# Swapping side chains in a nanobody against a transglycosylase SLT domain protein

The starting design is a 116-residue nanobody (VHH) that settles into no reliable position on its target, a bacterial transglycosylase SLT domain-containing protein. Every structure and binding outcome here is computed, not measured.

Target sequence: MWPSLKRRTPQKKPTTKLALGNPRQWLKNSARRWSMIALPDCVPEIADYYQVPIEIVAAVRLQESGSRGQLVGRIGPNKNGTYDLGAMQVNTWWLDQETNRNYLQQWGITERELLENECTNFAVGTWILYDNITRYGEWEAALAAYNAGSPNSPAGQQYANEVLATLGDQYQ

Starting nanobody: QVQLQESGGGLVQPGGSLRLSCAASGDKLIRNPVGWYRQSPGKQRELVATIIGGLSLSHVYSVKGRFTISRENAKNAWYLQMNSLKPEDTGVYYCHAFRGLNTDSWGQGTQVTVSS

Folding the sequences together gives this model.
Amino acid sequence: MWPSLKRRTPQKKPTTKLALGNPRQWLKNSARRWSMIALPDCVPEIADYYQVPIEIVAAVRLQESGSRGQLVGRIGPNKNGTYDLGAMQVNTWWLDQETNRNYLQQWGITERELLENECTNFAVGTWILYDNITRYGEWEAALAAYNAGSPNSPAGQQYANEVLATLGDQYQ
Amino acid sequence: QVQLQESGGGLVQPGGSLRLSCAASGDKLIRNPVGWYRQSPGKQRELVATIIGGLSLSHVYSVKGRFTISRENAKNAWYLQMNSLKPEDTGVYYCHAFRGLNTDSWGQGTQVTVSS
């Protein structure tokens, strides 16, 4: 199925034009205190590698952690019997050989590693965001699919709106 | 549509080194997860090393400290540096790339033989 990369006029090289800070420093100054949630040191490099804005990675991390920002473990079961794992809440659908011919364990990524290695967890979560934005062309759709597996679910769309609301209007 | 081709295998003495290369042609795989598998005689194919997230996660498996995976996006290629080779490393080595849901790509394999 094609996701055409629509040529939106995105905000180019966003936030680095703030000139004074890197994404971590921007998060430190947030009124919501997102910068007080520890993002592993590997996350800026992961975000840069995928060309996913780090503020989107951080907003997803916060959305998945709830308002308390606590360590997020193995959460579930969801209605379909799956669980969500670690800081980015990577769904066990990605680990299920019976429902996914290309599952993460085939790449050496296990449930234990997603729970215990934050850098691996962010790398997988950020890769999913990258795959979604490449496929759907718009962050609202990409974030909805991150939550619900497709951009068309009302629950996923609500999730996307909640994430985007924490980022201001530059992504809407 | 992408085709993967391994190179760099061969016969090597115990303690020696080899560098395997995987070249991808066709669609670029710049940000897709990639890796190396091997199949030893009489055994099932097993994961050796992988890259996801742009950082090397080469600690994935059986050859800790001896094998290093790396990637060169400009050439659409990735590599397996194999040091301190042992006879039990003998096998056919395959490169692999994840291309999205329900798709992946495999190379044809390159023989590595570690023997006196």

Residues are numbered sequentially along each chain, without an antibody numbering scheme. All swaps are in the nanobody, and CDR1, CDR2 and CDR3 are its binding loops. Each design is built on and compared with the parent sequence, meaning the best one so far.

## G54A and L55I

Problem: Give a verdict on G54A with L55I in CDR2: tighter, looser, or same predicted binding?

Solution: About the same. The swaps add a methyl group at 54 and move a branch point at 55. The nanobody has no dependable placement before or after, so there are no contacts to compare. The parent sequence stays.

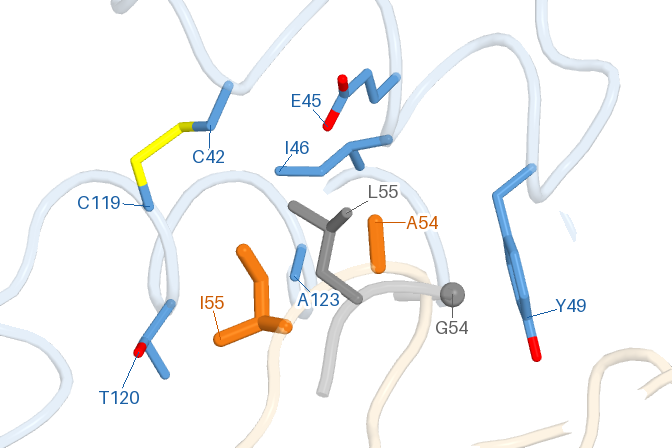
G54A and L55I near target E45, I46, Y49 and A123, with old side chains gray, new ones orange and target residues blue. Only one of the repeated predictions is pictured each time, with dashes for its possible hydrogen bonds; the text counts only contacts that most of the models share.

## P33T and F98K

Problem: Does P33T in CDR1, with F98K in CDR3, reduce predicted binding?

Solution: Yes, it reduces it, and both are dropped. A rigid proline becomes a polar threonine, and an aromatic ring becomes a charged lysine. Losing nonpolar surface may hurt, but neither version docks reliably enough to tell.

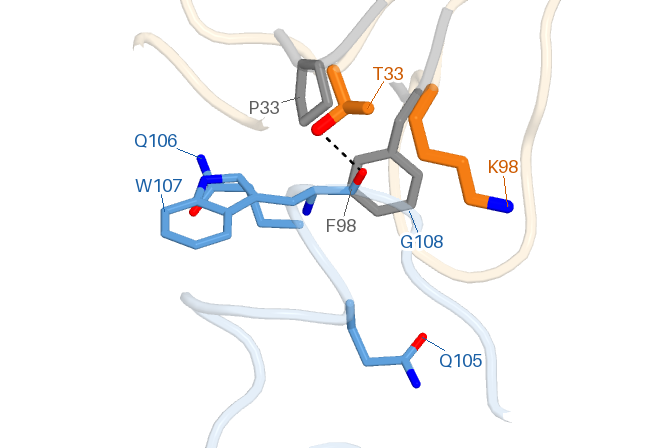
P33T and F98K near target Q106 and W107, with the old binder laid onto the new pose.

## R31M and G54F

Problem: Should I expect R31M in CDR1, with G54F in CDR2, to boost binding?

Solution: No, expect little change. Where the parent has no settled placement, M31 now grazes target Y49 and F54 grazes target E45. Such glancing contacts probably bury too little of these hydrophobic side chains to help. Neither swap is kept.

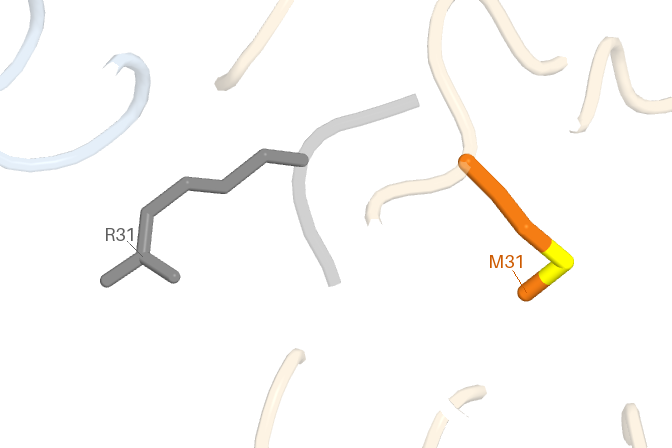
R31M, with the old binder laid onto the new pose and no target residue close enough to draw.

## T50W

Problem: What is the predicted verdict on T50W in CDR2: tighter, looser, or the same?

Solution: Looser, so T50 stays. Tryptophan replaces a small hydroxyl-bearing side chain with a bulky double ring. It may not fit, though with placement uncertain in both versions, no contact explains the decline.

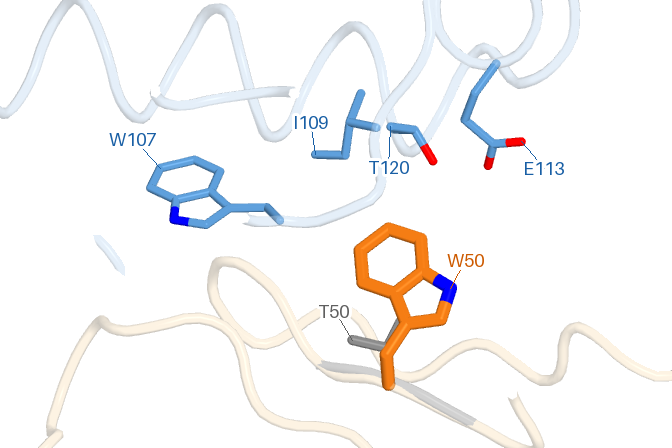
T50W near target W107, I109 and T120, with the old binder laid onto the new pose.

## T50F and L57E

Problem: Do the CDR2 swaps T50F and L57E reduce predicted binding?

Solution: Yes, they reduce it, and the parent sequence stands. Docking remains uncertain. Another aromatic at 50 accompanies a decline, which hints at a size limit, but the new negative charge at 57 could also be responsible.

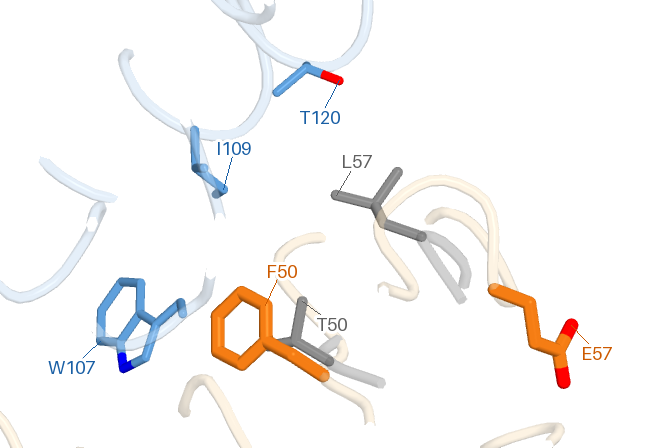
T50F and L57E near target W107, I109 and T120.

## G100S

Problem: Should I expect G100S in CDR3 to boost binding?

Solution: Yes, a boost is likely. The parent has no reliable placement, and in the new design S100 makes no lasting contact with the target, so its contacts do not explain the gain. Serine allows fewer backbone shapes than glycine and may steady the loop. G100S joins the parent sequence.

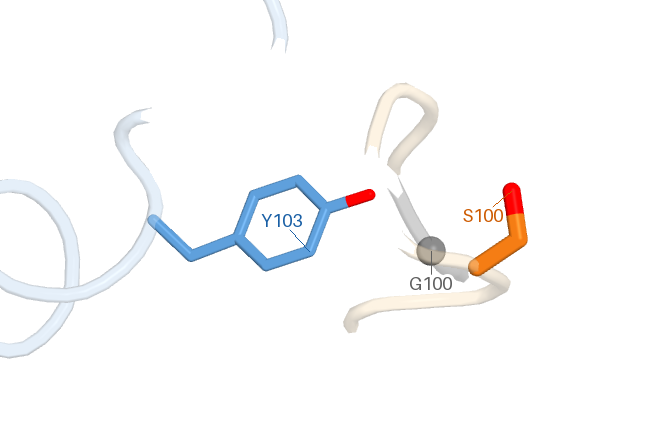
G100S near target Y103.

## F98L and R99D

Problem: Give a verdict on F98L with R99D in CDR3: tighter, looser, or same predicted binding?

Solution: Much tighter. F98 lies against target W107 and W127, while the smaller L98 rests on target W107 and N102. Neither R99 nor D99 holds a steady target contact. Elsewhere, nanobody D104 gains a salt bridge with target R101, and nanobody L101 leaves target R135.

Leucine may seat the loop better, and trading a positive charge for a negative one may ease its approach to target R101. Neither swap can be credited alone. Both join the parent sequence.

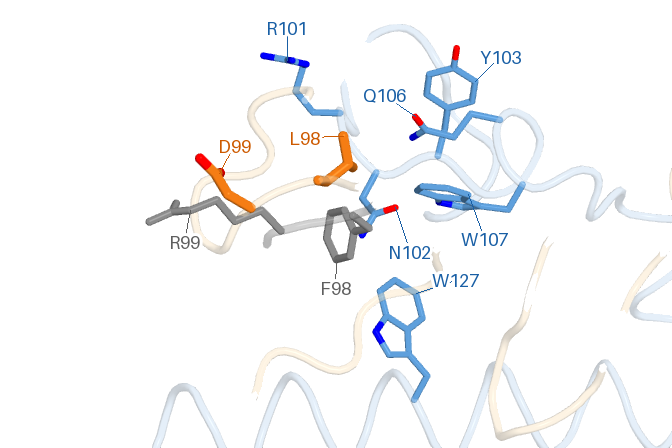
F98L and R99D near target R101, N102, W107 and W127.

## R31F and N32Q

Problem: Do the CDR1 swaps R31F and N32Q reduce predicted binding?

Solution: Yes, sharply, and both are dropped. R31 leans on target Y130, and F31 adds target Y49 and Y50. However, Q32 loses the light touch that N32 has on target N102 and W127, and nanobody framework residue R71 comes away from target Y49. Extra aromatic contact does not guarantee a better interface.

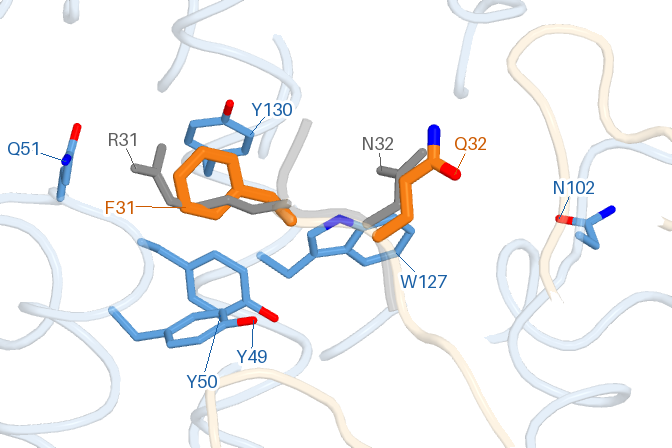
R31F and N32Q near target Y49, Y50, W127 and Y130.

## N32Q

Problem: Should I expect N32Q alone to boost binding?

Solution: No, expect a decline. Glutamine is just one methylene longer, yet it loses the faint contacts with target N102 and W127. Nanobody R31 gains a hydrogen bond and packing with target Q51, but R71 leaves target Y49 and the D104 salt bridge to target R101 breaks. N32 stays, and may matter mainly for loop shape. The milder decline here suggests that R31F adds its own cost in the previous design.

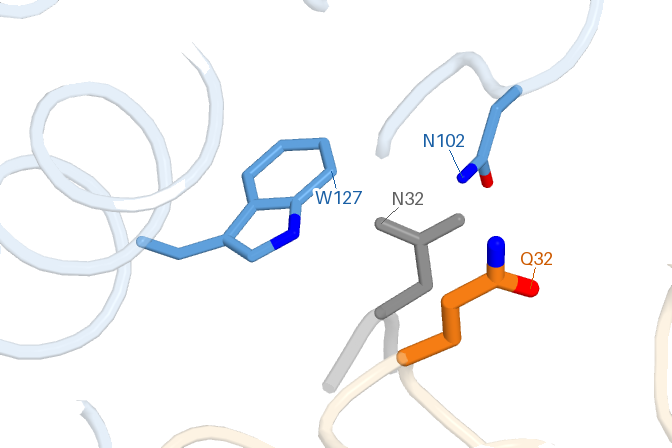
N32Q near target N102 and W127.

## N32Q and G54V

Problem: Is N32Q with G54V predicted to bind tighter, looser, or the same?

Solution: Looser, despite promising local contacts. Q32 hydrogen-bonds to target W127, and V54 nestles against target E45, I46 and Y49, where G54 only skims Y49. Nanobody I30 gains a backbone hydrogen bond to target Y130, and R31 reaches target Q51. Yet nanobody L55 loses target I46 and R71 loses target Y49, so the new contacts seem to displace existing ones. Neither swap is kept.

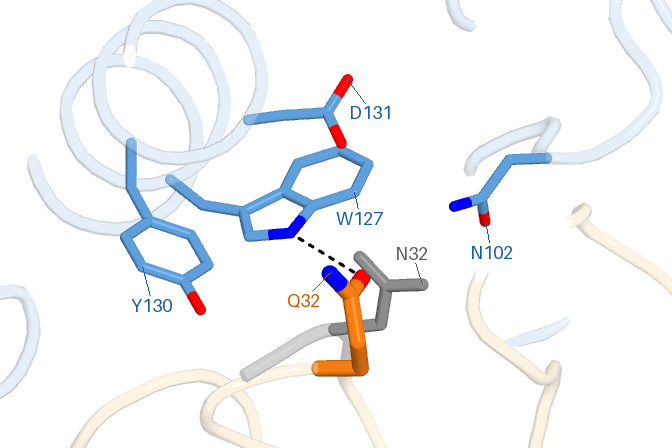
N32Q near target N102, W127 and Y130.

## N32Q and N102G

Problem: Does N32Q, with N102G in CDR3, reduce predicted binding?

Solution: Yes, it reduces it, and the parent sequence stays. Q32 only brushes target W127. Nanobody N102 lies against target R101, whereas glycine, lacking a side chain, just grazes target R101 and N102. The D104 salt bridge and the R71 contact with target Y49 disappear, but they also do so with N32Q alone, so the glycine's effect is unclear.

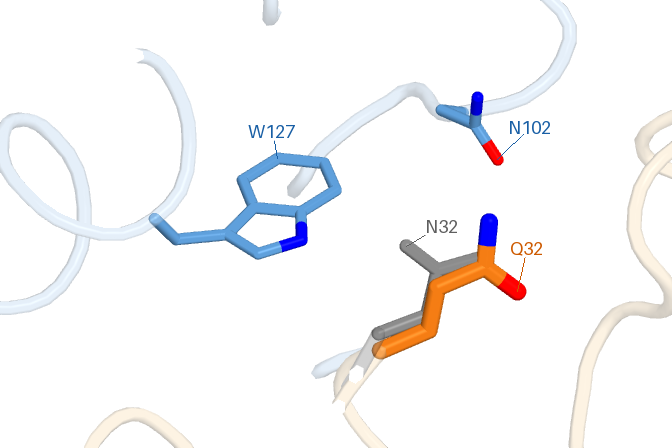
N32Q near target N102 and W127.

## N32Q and P33A

Problem: Should I expect N32Q with P33A in CDR1 to boost binding?

Solution: No, expect a steep decline. P33 sits against both target W107 and W127, while A33 keeps only W107. Q32 skims target Y49 and Y130 instead. Nanobody R31 gains target Q51 and I52 gains target W107, but H96 loses W107 and L98 loses target N102. The drop exceeds that of N32Q alone, suggesting that proline's rigid ring suits the tryptophan pair. Both swaps are dropped.

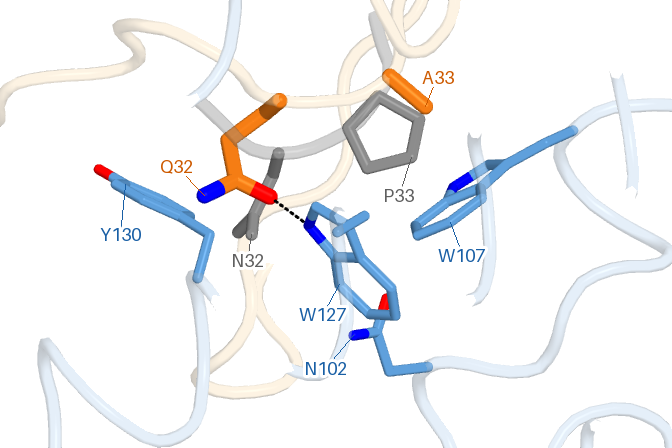
N32Q and P33A near target W107, W127 and Y130.

## N32M and P33W

Problem: Give a verdict on N32M with P33W: tighter, looser, or same predicted binding?

Solution: Much looser, so neither is kept. W33 retains target W107 and W127 and adds target L104, while M32 only brushes target Y49. The nanobody shifts, costing T50 its hydrogen bond to the target W107 backbone and L55 its contact with target A123. A plausible reading is that tryptophan is too bulky for the proline's place, though M32 may contribute.

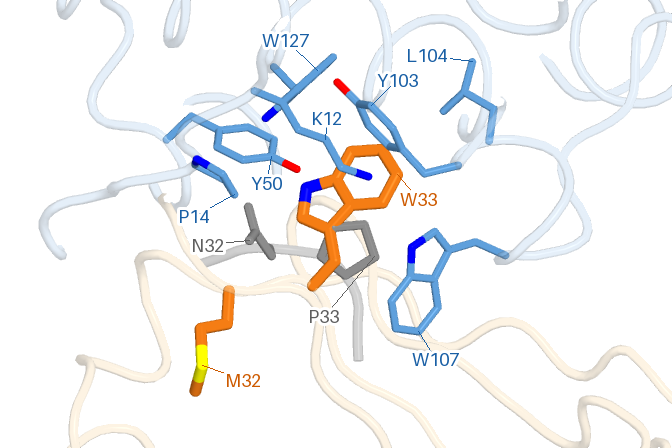
N32M and P33W near target L104, W107 and W127.

## L29P and N32M

Problem: Do the CDR1 swaps L29P and N32M reduce predicted binding?

Solution: Yes, they reduce it, and both are dropped. Position 29 grazes target Y130 as either leucine or proline. M32 meets target W127 more fully than N32 does, but the salt bridge from nanobody D104 to target R101 is lost. Either swap could reshape the loop, and closer contact at 32 again brings no net gain.

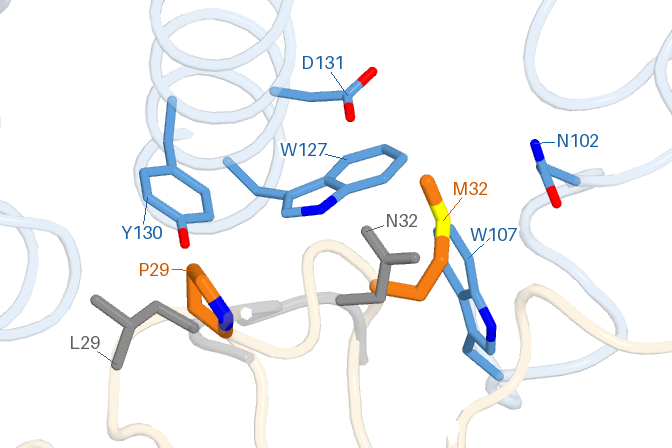
L29P and N32M near target W127 and Y130.

## G53L and L57F

Problem: Should I expect the CDR2 swaps G53L and L57F to boost binding?

Solution: No, expect a large decline. L53 keeps glycine's backbone hydrogen bond to target Y50 and presses into target W107, I109 and W127, while F57 loses the hold that L57 has on target I109.

The nanobody shifts. Its I30 gains a backbone hydrogen bond to target Y49, R31 meets target W127 and I52 meets target W107. In exchange, P33 loses W127, framework L47 loses W107, and framework Y37 loses its hydrogen bond to the target Q106 backbone. The added bulk probably levers the nanobody out of place. The parent sequence stays.

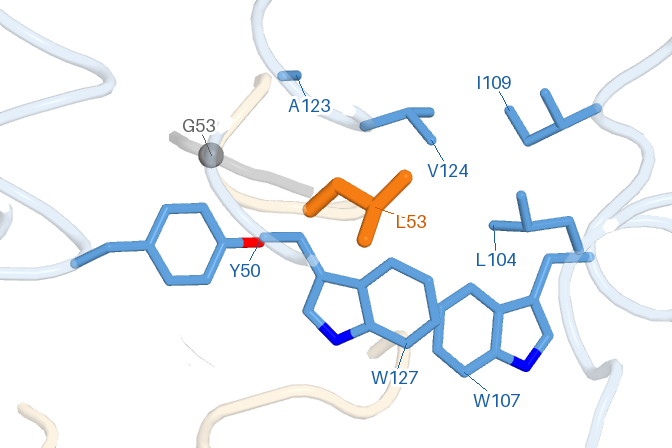
G53L near target Y50, W107, I109 and W127.

## P33G and T50Q

Problem: What is the predicted verdict on P33G with T50Q: tighter, looser, or the same?

Solution: Much looser, with no reliable placement left. In the parent, P33 touches target W107 and W127, and T50 both rests on W107 and hydrogen-bonds to its backbone. Glycine removes the ring, and glutamine carries its polar group farther out, so either could undo the grip on W107. Neither is kept.

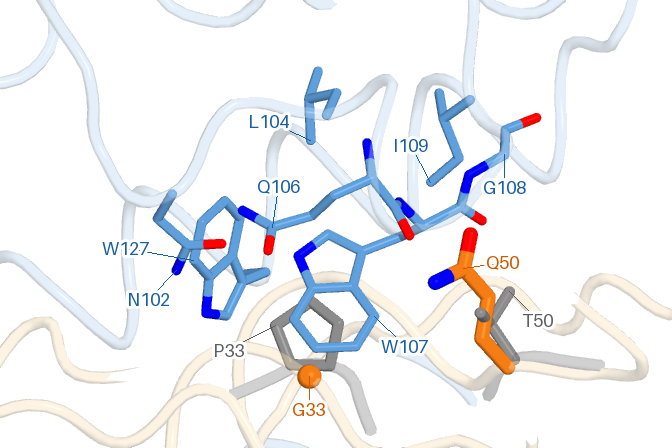
P33G and T50Q near target W107 and W127, with the variant laid onto the earlier design's pose.

## R31Y and I52P

Problem: Does R31Y in CDR1, with I52P in CDR2, reduce predicted binding?

Solution: Yes, severely, and the nanobody no longer docks dependably. In the parent, R31 lies on target Y130 and I52 fills a hydrophobic patch of target I109, A123, V124 and W127. Proline reaches less far and constrains the backbone, making I52P a likely culprit, though R31Y is not tested alone. Both are dropped.

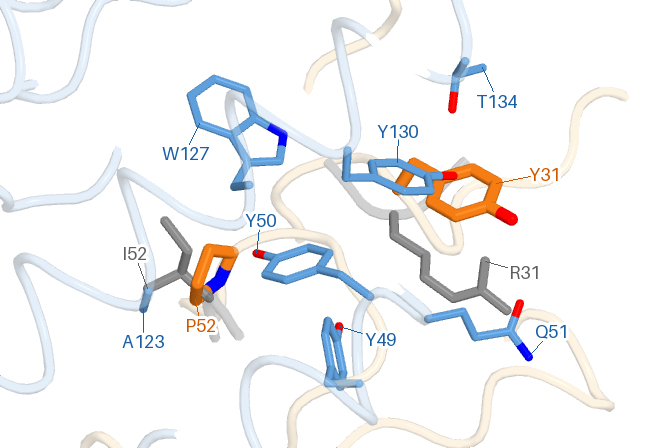
R31Y and I52P near target A123, W127 and Y130, with the variant laid onto the earlier design's pose.

## What this target wants from a binder

The best design carries F98L, R99D and G100S, all in CDR3. It is predicted to bind far better than the start, with a confidently modelled interface.

Final nanobody: QVQLQESGGGLVQPGGSLRLSCAASGDKLIRNPVGWYRQSPGKQRELVATIIGGLSLSHVYSVKGRFTISRENAKNAWYLQMNSLKPEDTGVYYCHALDSLNTDSWGQGTQVTVSS

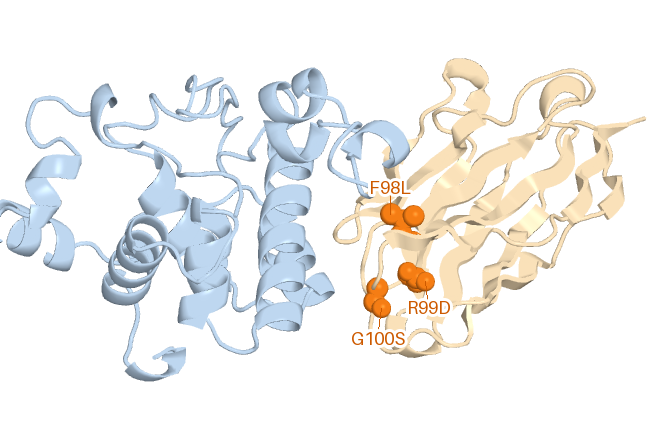
The whole final complex, with the target pale blue, the binder pale orange and side chains that differ from the start as orange spheres.

The predictions favor surrounding target W107 with compact, largely nonpolar side chains. Nanobody P33, L47, T50, H96 and L98 all meet it, and P33 also reaches target W127. Hydrogen bond donors suit the nearby target backbone: T50 and H59 bond to that of W107, and Y37 to that of Q106.

In CDR2, the models favor aliphatic side chains: I52 on target I109, A123, V124 and W127, L55 on target I46, C119 and A123, and L57 on target I109. G53 bonds to target Y50 through its backbone. At the edges, nanobody R31 and R71 lie against target Y130 and Y49, while nanobody N102 and the acidic D104 engage target R101. The favored D99 and S100 appear to act indirectly, if at all in the case of D99.

The predictions argue against replacing N32, P33 or T50, adding bulk at 53 and 57 together, or pairing an aromatic at 31 with proline at 52, although most of this evidence comes from paired swaps. Above all, they favor keeping the existing fit over gaining a local contact at the expense of others.